Recognition of a phage head-to-tail stopper by an antibody Fv

The target was the head-to-tail stopper from unclassified Caudoviricetes, or possibly one domain of it: MSRGEPVIVHRGPRYDRFGNTIDGGGDVTVRGVVAPGAASRWAESVRDGRSIAYTVFITGQPRDIDTGDAVAIGADDLVTIRDARELSIVVNDWRSPWTARRGLELVALGGVG

The starting Fv, numbered sequentially along each chain, was: VH: EVQLVESGGGLVQPGGSLRLSCAASGFTVSDYYMSWVRQAPGKGLEWVSVITDDGDIKYADSVKGRFTISRHNSKNTLYLQMNSLRAEDTAVYYCARDTETSQVWGQGTTVTVSS VL: DIVMTQSPSFLSASVGDRVTITCRASQGVFPMVAWYQQKPGKAPKLLIYATSDLASGVPSRFSGSGSGTEFTLTISSLQPEDFATYYCQQDTPYSPLTFGQGTKLEIK

Predicted structure:
């Protein structure tokens, strides 16, 4: 596996600060590099007693693999990886302090620990 | 056309100073990550310093306290002020513009620190 | 600091060969490994970023893979212009950016 694998994101609707819908949500598939468990100190710090099933790295702007459209991914979304059950996520939107690399780290959380 | 041209290299005694310049054309320096990368003769690469589009700065530990990266927006030029130079600072110094998917490099300027 | 160790340091190969260069990190790194090509007297050229993504204008015979501590650059069918020195580079948040020591690819 060299270019990542499909990750289904179950996106909830998005709203502005006045309660207007910006984005109606819906399922999209993005490409991510999937690692089992925690892949960073940050992932360990945010799990809040829950097991970490996967950590997903998405480089650059996440995009729908079918359409190429930019995809917003947020803390209220769920993910399905490798046909497993839907998992909640914690999202890290990061930029390298050294290079222009950027992306998302998604920590997909399992059961209560 | 996007271009970077380094200048200011030369021969200097240990303990001396040099200021390197990297003149940019075809883009605005302050919109990008701009870096200095060096390569000692016959050796590999070392990322020396970066200034981000937001103005955040990082240095390699080997140069902290001796080197200062800066930019001059109206001149569209990146600088590296090198003080307290040592023999191990001898290298070709490249400037580079970094984006998520591509980079532009200059041709390099040679710094030699020798008694 | 994270040490990136490349193997082999020298590789002799013929046009048309499949070539693999490995970079091993001293500890687990983000899958944000880059690969560079450098010819004598020239600046480095970015080939691969984010472990497996081709930089703009890079031929599809170049590919990258890996995770954790082990990363590879593969050239599927070596061309005459591919004889160069290759460097890996890791970029893990909260650690200094480091390069491998290089792999010189020579014509057999």
């Amino acid at each position: 596996m060299s270019r990542g694998e499909p990750v289904i994101v179950h996106r909830g609707p998005r709203y502005d600060r006045f309660g207007n819908t910006i984005d109606g949500g819906g399922d999209v598939t993005v490409r991510g590099v999937v690692a089992p468990g925690a892949a960073s100190r940050w992932a360990e710090s945010v799990r809040d007693g829950r097991s970490i099933a996967y950590t997903v790295f998405i480089t650059g702007q996440p995009r729908d693999i079918d359409t190429g459209d930019a995809v917003a991914i947020g803390a209220d979304d769920l993910v399905t990886i490798r046909d497993a059950r839907e998992l909640s996520i914690v999202v890290n939107d990061w930029r390298s302090p050294w290079t222009a690399r950027r992306g998302l780290e998604l920590v997909a959380l399992g059961g209560v620990g | 056309e996007v271009q970077l041209v380094e200048s200011g290299g030369g021969l200097v005694q240990p303990g001396g100073s040099l200021r390197l310049s990297c003149a940019a054309s075809g883009f605005t320096v302050s919109d990008y990550y701009m870096s200095w990368v060096r390569q000692a003769p016959g050796k590999g690469l070392e990322w020396v310093s970066v200034i981000t589009d937001d103005g955040d700065i990082k240095y390699a530990d080997s140069v902290k306290g001796r080197f200062t990266i800066s930019r001059h927006n109206s001149k569209n030029t990146l600088y590296l002020q090198m003080n307290s130079l040592r023999a191990e600072d001898t290298a070709v110094y490249y400037c580079a513009r970094d984006t998520e998917t591509s980079q532009v490099w200059g041709q390099g300027t040679t710094v030699t620190v020798s008694s | 600091d994270i040490v990136m160790t490349q193997s082999p340091s020298f590789l002799s190969a013929s046009v048309g060969d499949r070539v693999t260069i490995t970079c091993r990190a001293s500890q687990g790194v983000f899958p944000m490994v880059a690969w560079y090509q450098q010819k004598p007297g020239k600046a480095p050229k970015l080939l691969i970023y984010a472990t497996s993504d081709l930089a703009s204008g890079v031929p599809s015979r170049f590919s990258g893979s890996g995770s954790g501590t082990e990363f590879t650059l593969t050239i599927s069918s070596l061309q005459p212009e591919d004889f160069a020195t290759y460097y890996c580079q890791q970029d893990t948040p909260y650690s200094p950016l480091t390069f491998g020591q290089g792999t010189k690819l020579e014509i057999k």

Nothing was measured experimentally; all structures and binding effects were computational predictions.

The first step, VH D54G + VL L54D + VL D91E, left predicted binding about the same. VL Glu91 kept the aspartate's hydrogen bonds to target Ser96 and Thr99 and also reached Arg101. VL Asp54 gained a backbone hydrogen bond with target Met1, while VH Gly54 gave up a marginal contact with target Arg95. The starting design remained the template, the best design so far and the basis for the next mutation.

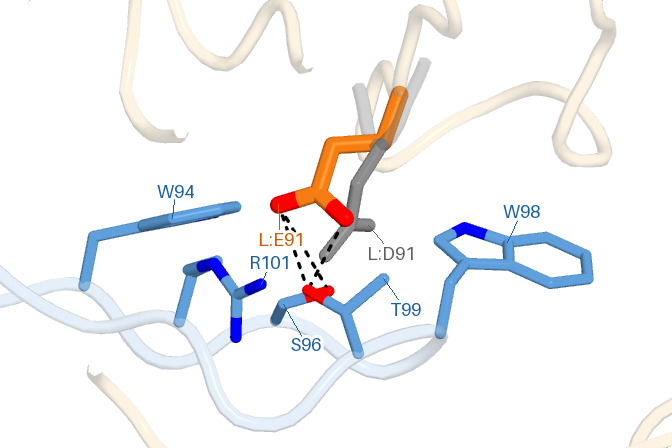
VL D91E is shown with target Trp94, Ser96, Trp98, Thr99 and Arg101, the old side chain in gray, the new in orange and the target in blue. Only one of the repeated predictions is pictured each time, with dashes for its possible hydrogen bonds; the text goes by what most predictions agree on, which may be fewer bonds.

VL F30M was predicted to be tolerated, without benefit. Methionine lay against target Phe57 and Trp94 as phenylalanine had, suggesting that this aromatic patch did not require an aromatic partner. The mutation was not retained.

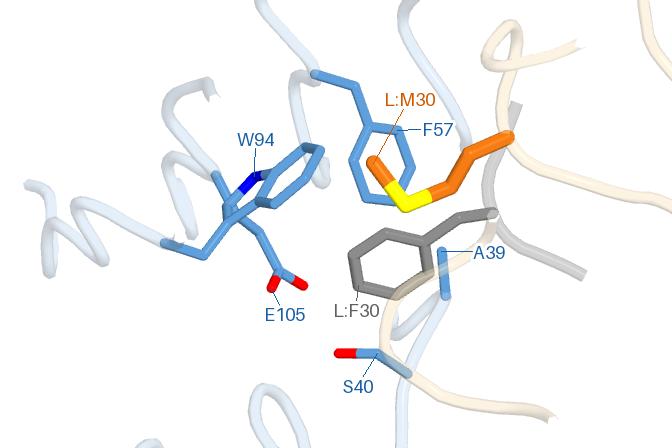
VL F30M is shown with target Ala39, Ser40, Phe57, Trp94 and Glu105.

With VH Y33N + VL S52Q, the modelled interaction got weaker, and the pair was discarded. VH Tyr33 had touched target Arg95, Trp98, Thr99 and Ala100 and hydrogen-bonded to the Ser96 backbone, while VL Ser52 had rested against target Arg3. The variant could not be placed reliably on the target. Loss of the broad tyrosine ring was a plausible cause, though the mutations were not separated.

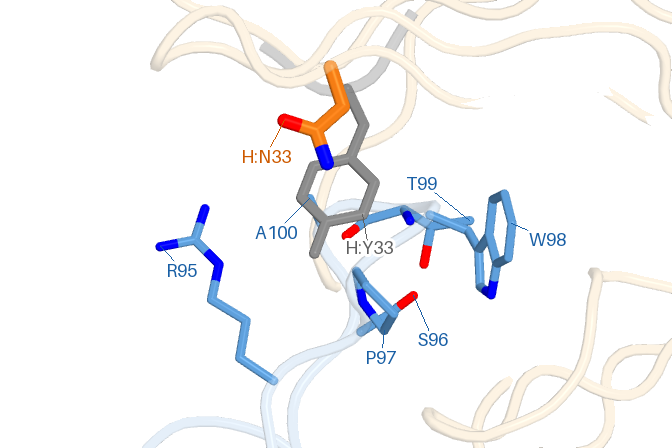
VH Y33N appears beside the target stretch from Arg95 to Ala100.

VL S95T made no appreciable difference to predicted binding. A glancing contact with target Trp98 became a hydrogen bond from the threonine's backbone, but VL Asp91 lost its packing against target Thr99. The template stayed as it was.

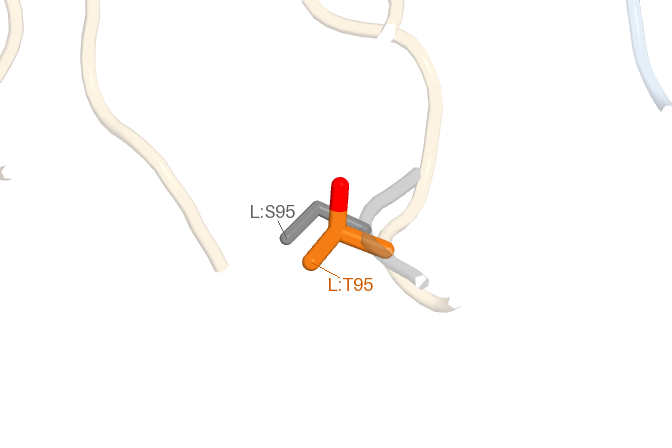
VL S95T is shown alone, with no target residue near enough to draw.

VL S52F was predicted to strengthen binding and entered the template. Serine had touched only target Arg3, whereas phenylalanine covered both Arg3 and Val33, and neighboring VL Asp53 gained a salt bridge to that arginine. The ring probably helped by burying the valine and the nonpolar stem of the arginine, outweighing a lost contact between VH Tyr33 and target Arg95.

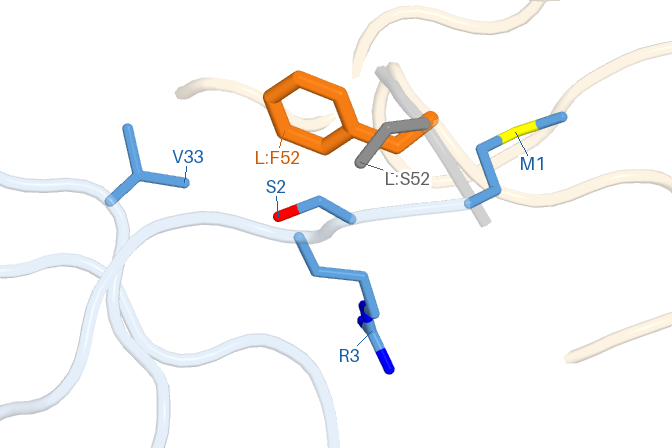
VL S52F is shown with target Met1, Ser2, Arg3 and Val33.

VL Q27H was predicted to be neutral and was not kept. Neither glutamine nor histidine made a stable contact with the target from this position in CDR-L1.

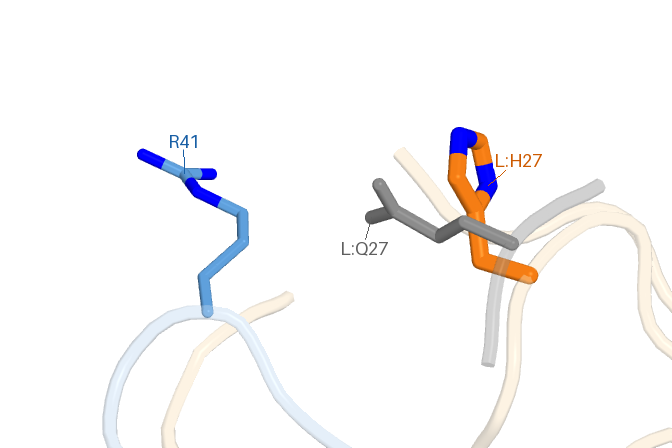
VL Q27H appears with target Arg41.

After VL L97P, predicted binding was essentially unchanged. Leucine had touched target Trp98 and Thr99, while proline reached only Trp98, and VL Thr92 and Ser95 lost their backbone hydrogen bonds to that tryptophan. New contacts, including VH Lys58 against target Pro97, may have compensated. The template kept its leucine.

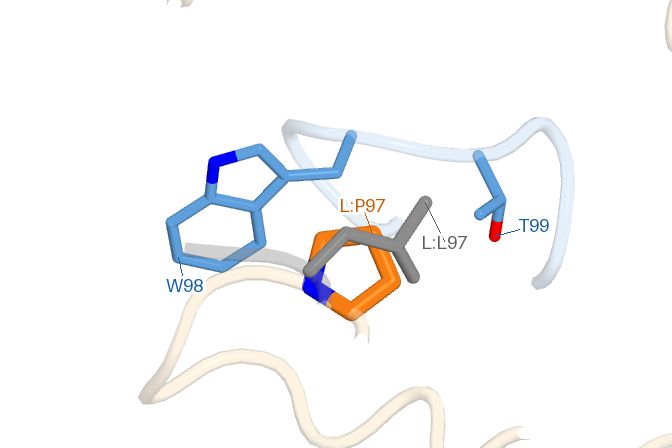
VL L97P is shown with target Trp98 and Thr99.

The variant VL F52Y + VL D53N + VL P93S was predicted to bind worse and was set aside. VL Tyr52 preserved the contacts with target Arg3 and Val33, but VL Asn53 offered that arginine a hydrogen bond in place of a salt bridge. VL Ser93 only grazed target Trp94, against which proline had packed. Either the lost charge or the looser packing could have contributed.

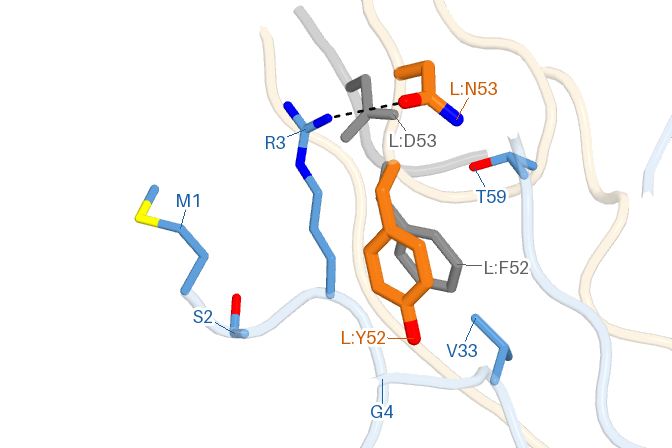
VL F52Y + VL D53N are shown with target Met1, Ser2, Arg3, Gly4, Val33 and Thr59.

For VH D98N + VH S102D + VL P93E, predicted binding was stronger, and all three joined the template. VH Asn98 still touched target Thr99 but lacked the aspartate's contacts with Ala100 and salt bridge to Arg101. VH Asp102 formed a backbone hydrogen bond to target Arg101, where serine had made no lasting contact. At VL position 93, packing against target Trp94 gave way to a hydrogen bond. The new polar contacts may have repaid the lost salt bridge, but no single mutation could be credited.

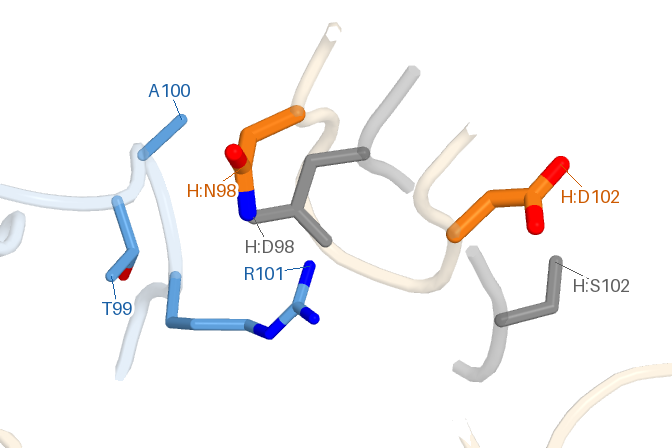
VH D98N + VH S102D appear with target Thr99, Ala100 and Arg101.

VH D102W + VL M32D left the modelled interaction about as strong as before. VL Asp32 formed a salt bridge with target Arg101 and stayed against Trp94, but lost methionine's contact with Phe57. VH Trp102 no longer engaged the target. Gains and losses appeared to cancel, and neither mutation was carried forward.

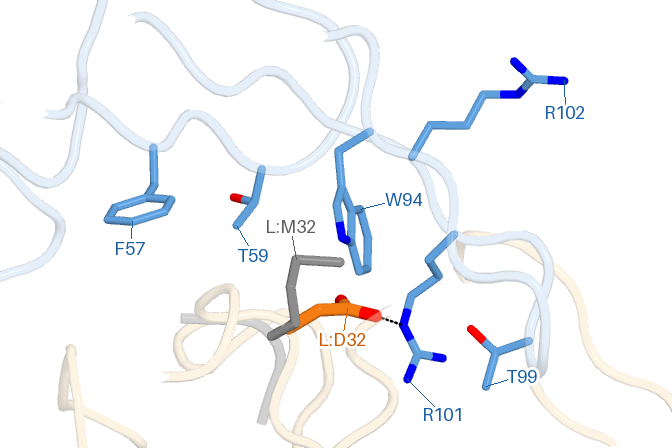
VL M32D is shown with target Phe57, Thr59, Trp94, Thr99, Arg101 and Arg102.

VL P31G + VL D91K was predicted to be severely damaging and was rejected. VL Pro31 had lain against target Val33 and Phe57, and VL Asp91 had hydrogen-bonded to target Ser96 and Thr99. No dependable bound arrangement emerged for the variant. Glycine removed a rigid nonpolar ring, and lysine would have brought positive charge near target Arg101, so either could have been responsible.

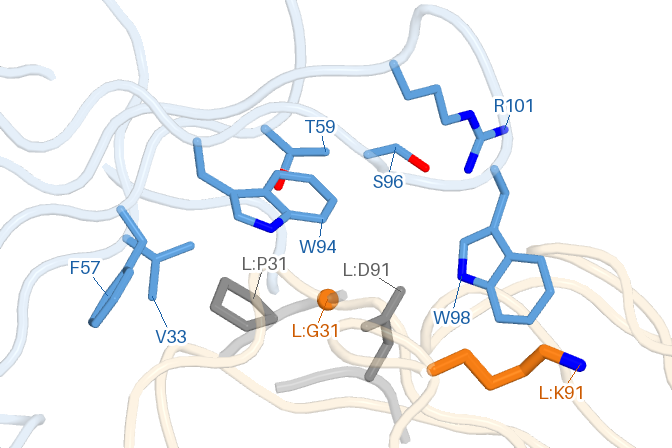
VL P31G + VL D91K are shown with target Val33, Phe57, Thr59, Trp94, Ser96, Trp98 and Arg101.

The next step, VH Y33Q + VH D53E + VL Y94F, made predicted binding far weaker, so the template stood. The extensive contacts of VH Tyr33 shrank to a hydrogen bond from glutamine to the target Trp98 backbone. VH Glu53 kept the charge but not the salt bridge to target Arg95, VL Phe94 lost a faint contact with target Ala39, and the Fv shifted on the target. Both replacements of VH Tyr33 had thus accompanied a decline, although neither was tested alone.

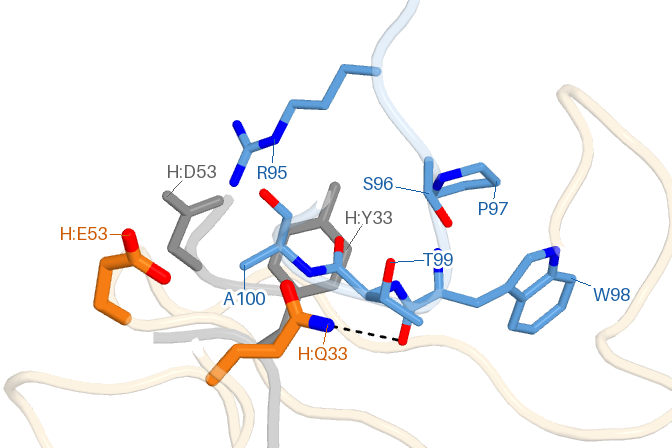
VH Y33Q + VH D53E appear beside target residues Arg95 through Ala100.

VL T92L was predicted to weaken binding greatly and was dropped. The residue kept its backbone hydrogen bond to target Trp98, so its own contacts did not explain the result. Elsewhere, VH Thr99 and Asp102 lost their backbone hydrogen bonds to target Arg101, which bonded to VL Tyr36. The larger side chain may have acted indirectly, by altering how the loops fitted together.

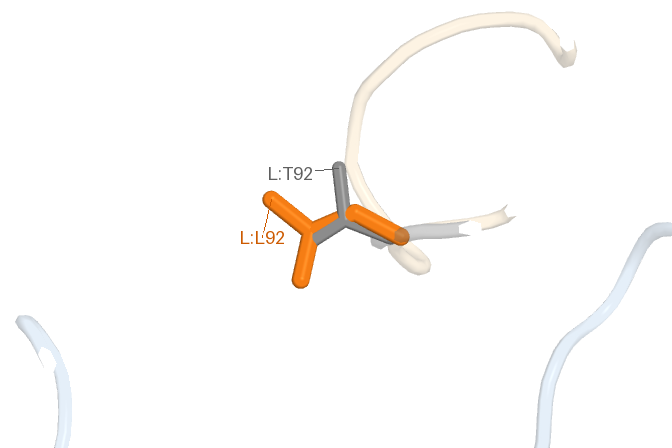
VL T92L is shown with the old binder superimposed on the new pose and no target residue near enough to draw.

With VL D53S, the Fv was predicted to bind worse. The salt bridge to target Arg3 disappeared, and serine made no stable contact in its place. More distant hydrogen bonds to target Arg101 and Trp94 were also lost. Consistent with the earlier asparagine variant, this isolated change suggested that the negative charge mattered, and the template retained aspartate.

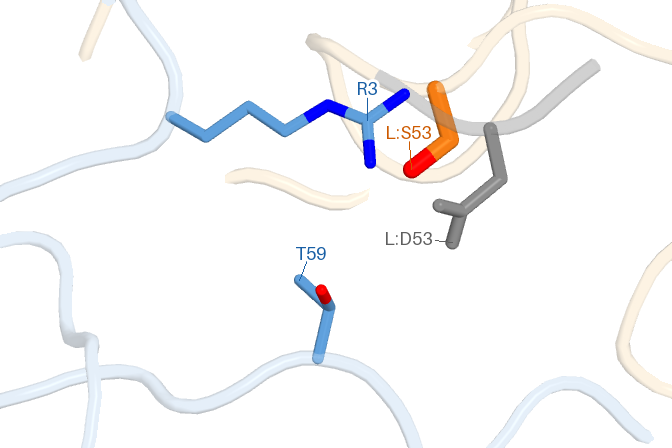
VL D53S is shown with target Arg3 and Thr59.

VH V50L + VL F30L was predicted to be advantageous and became the template. VL Leu30 kept phenylalanine's contacts with target Phe57 and Trp94 and exchanged Ser40 for Ala39 and Glu105. VH Leu50, like valine, only brushed target Pro97 and Trp98. Elsewhere, VL Asp91 gained contact with target Trp98, while VH Tyr33 lost its hydrogen bond to target Ser96. A better fit of the branched side chain at VL position 30 was plausible, but the pair could not be disentangled.

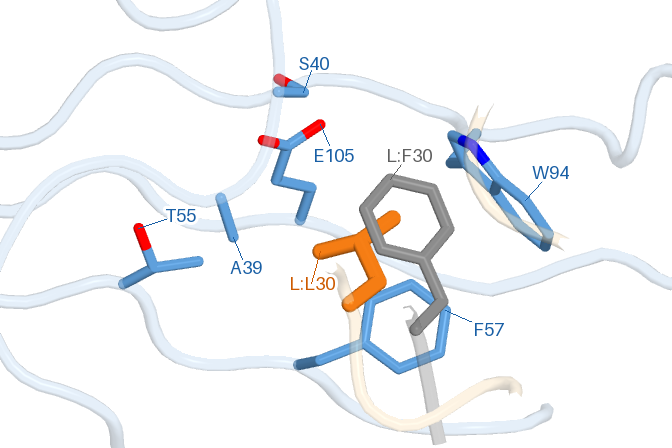
VL F30L appears with target Ala39, Ser40, Thr55, Phe57, Trp94 and Glu105.

The best design overall carried VH V50L + D98N + S102D and VL F30L + S52F + P93E. It was predicted to bind far better than the starting Fv, through a confidently modelled interface.

Its sequence was: VH: EVQLVESGGGLVQPGGSLRLSCAASGFTVSDYYMSWVRQAPGKGLEWVSLITDDGDIKYADSVKGRFTISRHNSKNTLYLQMNSLRAEDTAVYYCARNTETDQVWGQGTTVTVSS VL: DIVMTQSPSFLSASVGDRVTITCRASQGVLPMVAWYQQKPGKAPKLLIYATFDLASGVPSRFSGSGSGTEFTLTISSLQPEDFATYYCQQDTEYSPLTFGQGTKLEIK

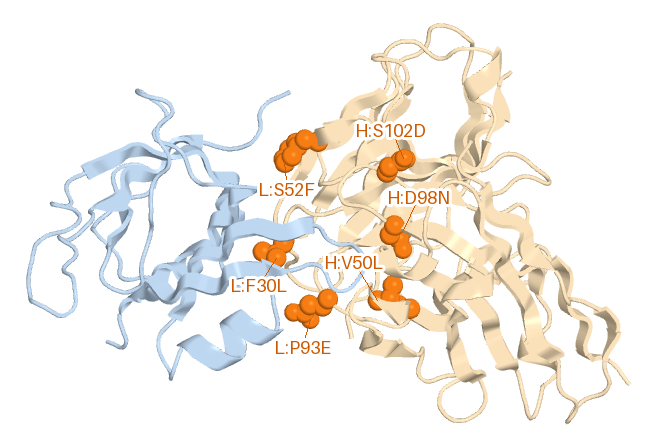
The final complex is shown with the target in pale blue, the binder in pale orange and the side chains that differ from the start as orange spheres.

Taken together, the predictions favored a binder that enclosed the target stretch from Ser96 to Arg101. Aromatic VH Tyr33 and Trp47 met target Trp98, while VH Glu100, VL Tyr49 and VL Asp91 met target Arg101. Either acidic side chain appeared acceptable at VL position 91. The target's nonpolar patch of Val33, Phe57 and Trp94 was served by nonpolar residues at VL positions 30 to 32, with no need for a ring at 30. The clearest single-mutation evidence lay around target Arg3, where the predictions favored phenylalanine at VL position 52 beside aspartate at 53. Polar VH Asn98, VH Asp102 and VL Glu93 were supported only as a group, as were VH Leu50 and VL Leu30.

The predictions argued against removing the charge of VL Asp53 or replacing VL Thr92 with leucine. Less certainly, because the mutations came in combinations, they also disfavored a smaller amide in place of VH Tyr33, glycine in place of VL Pro31, and a positive charge at VL position 91.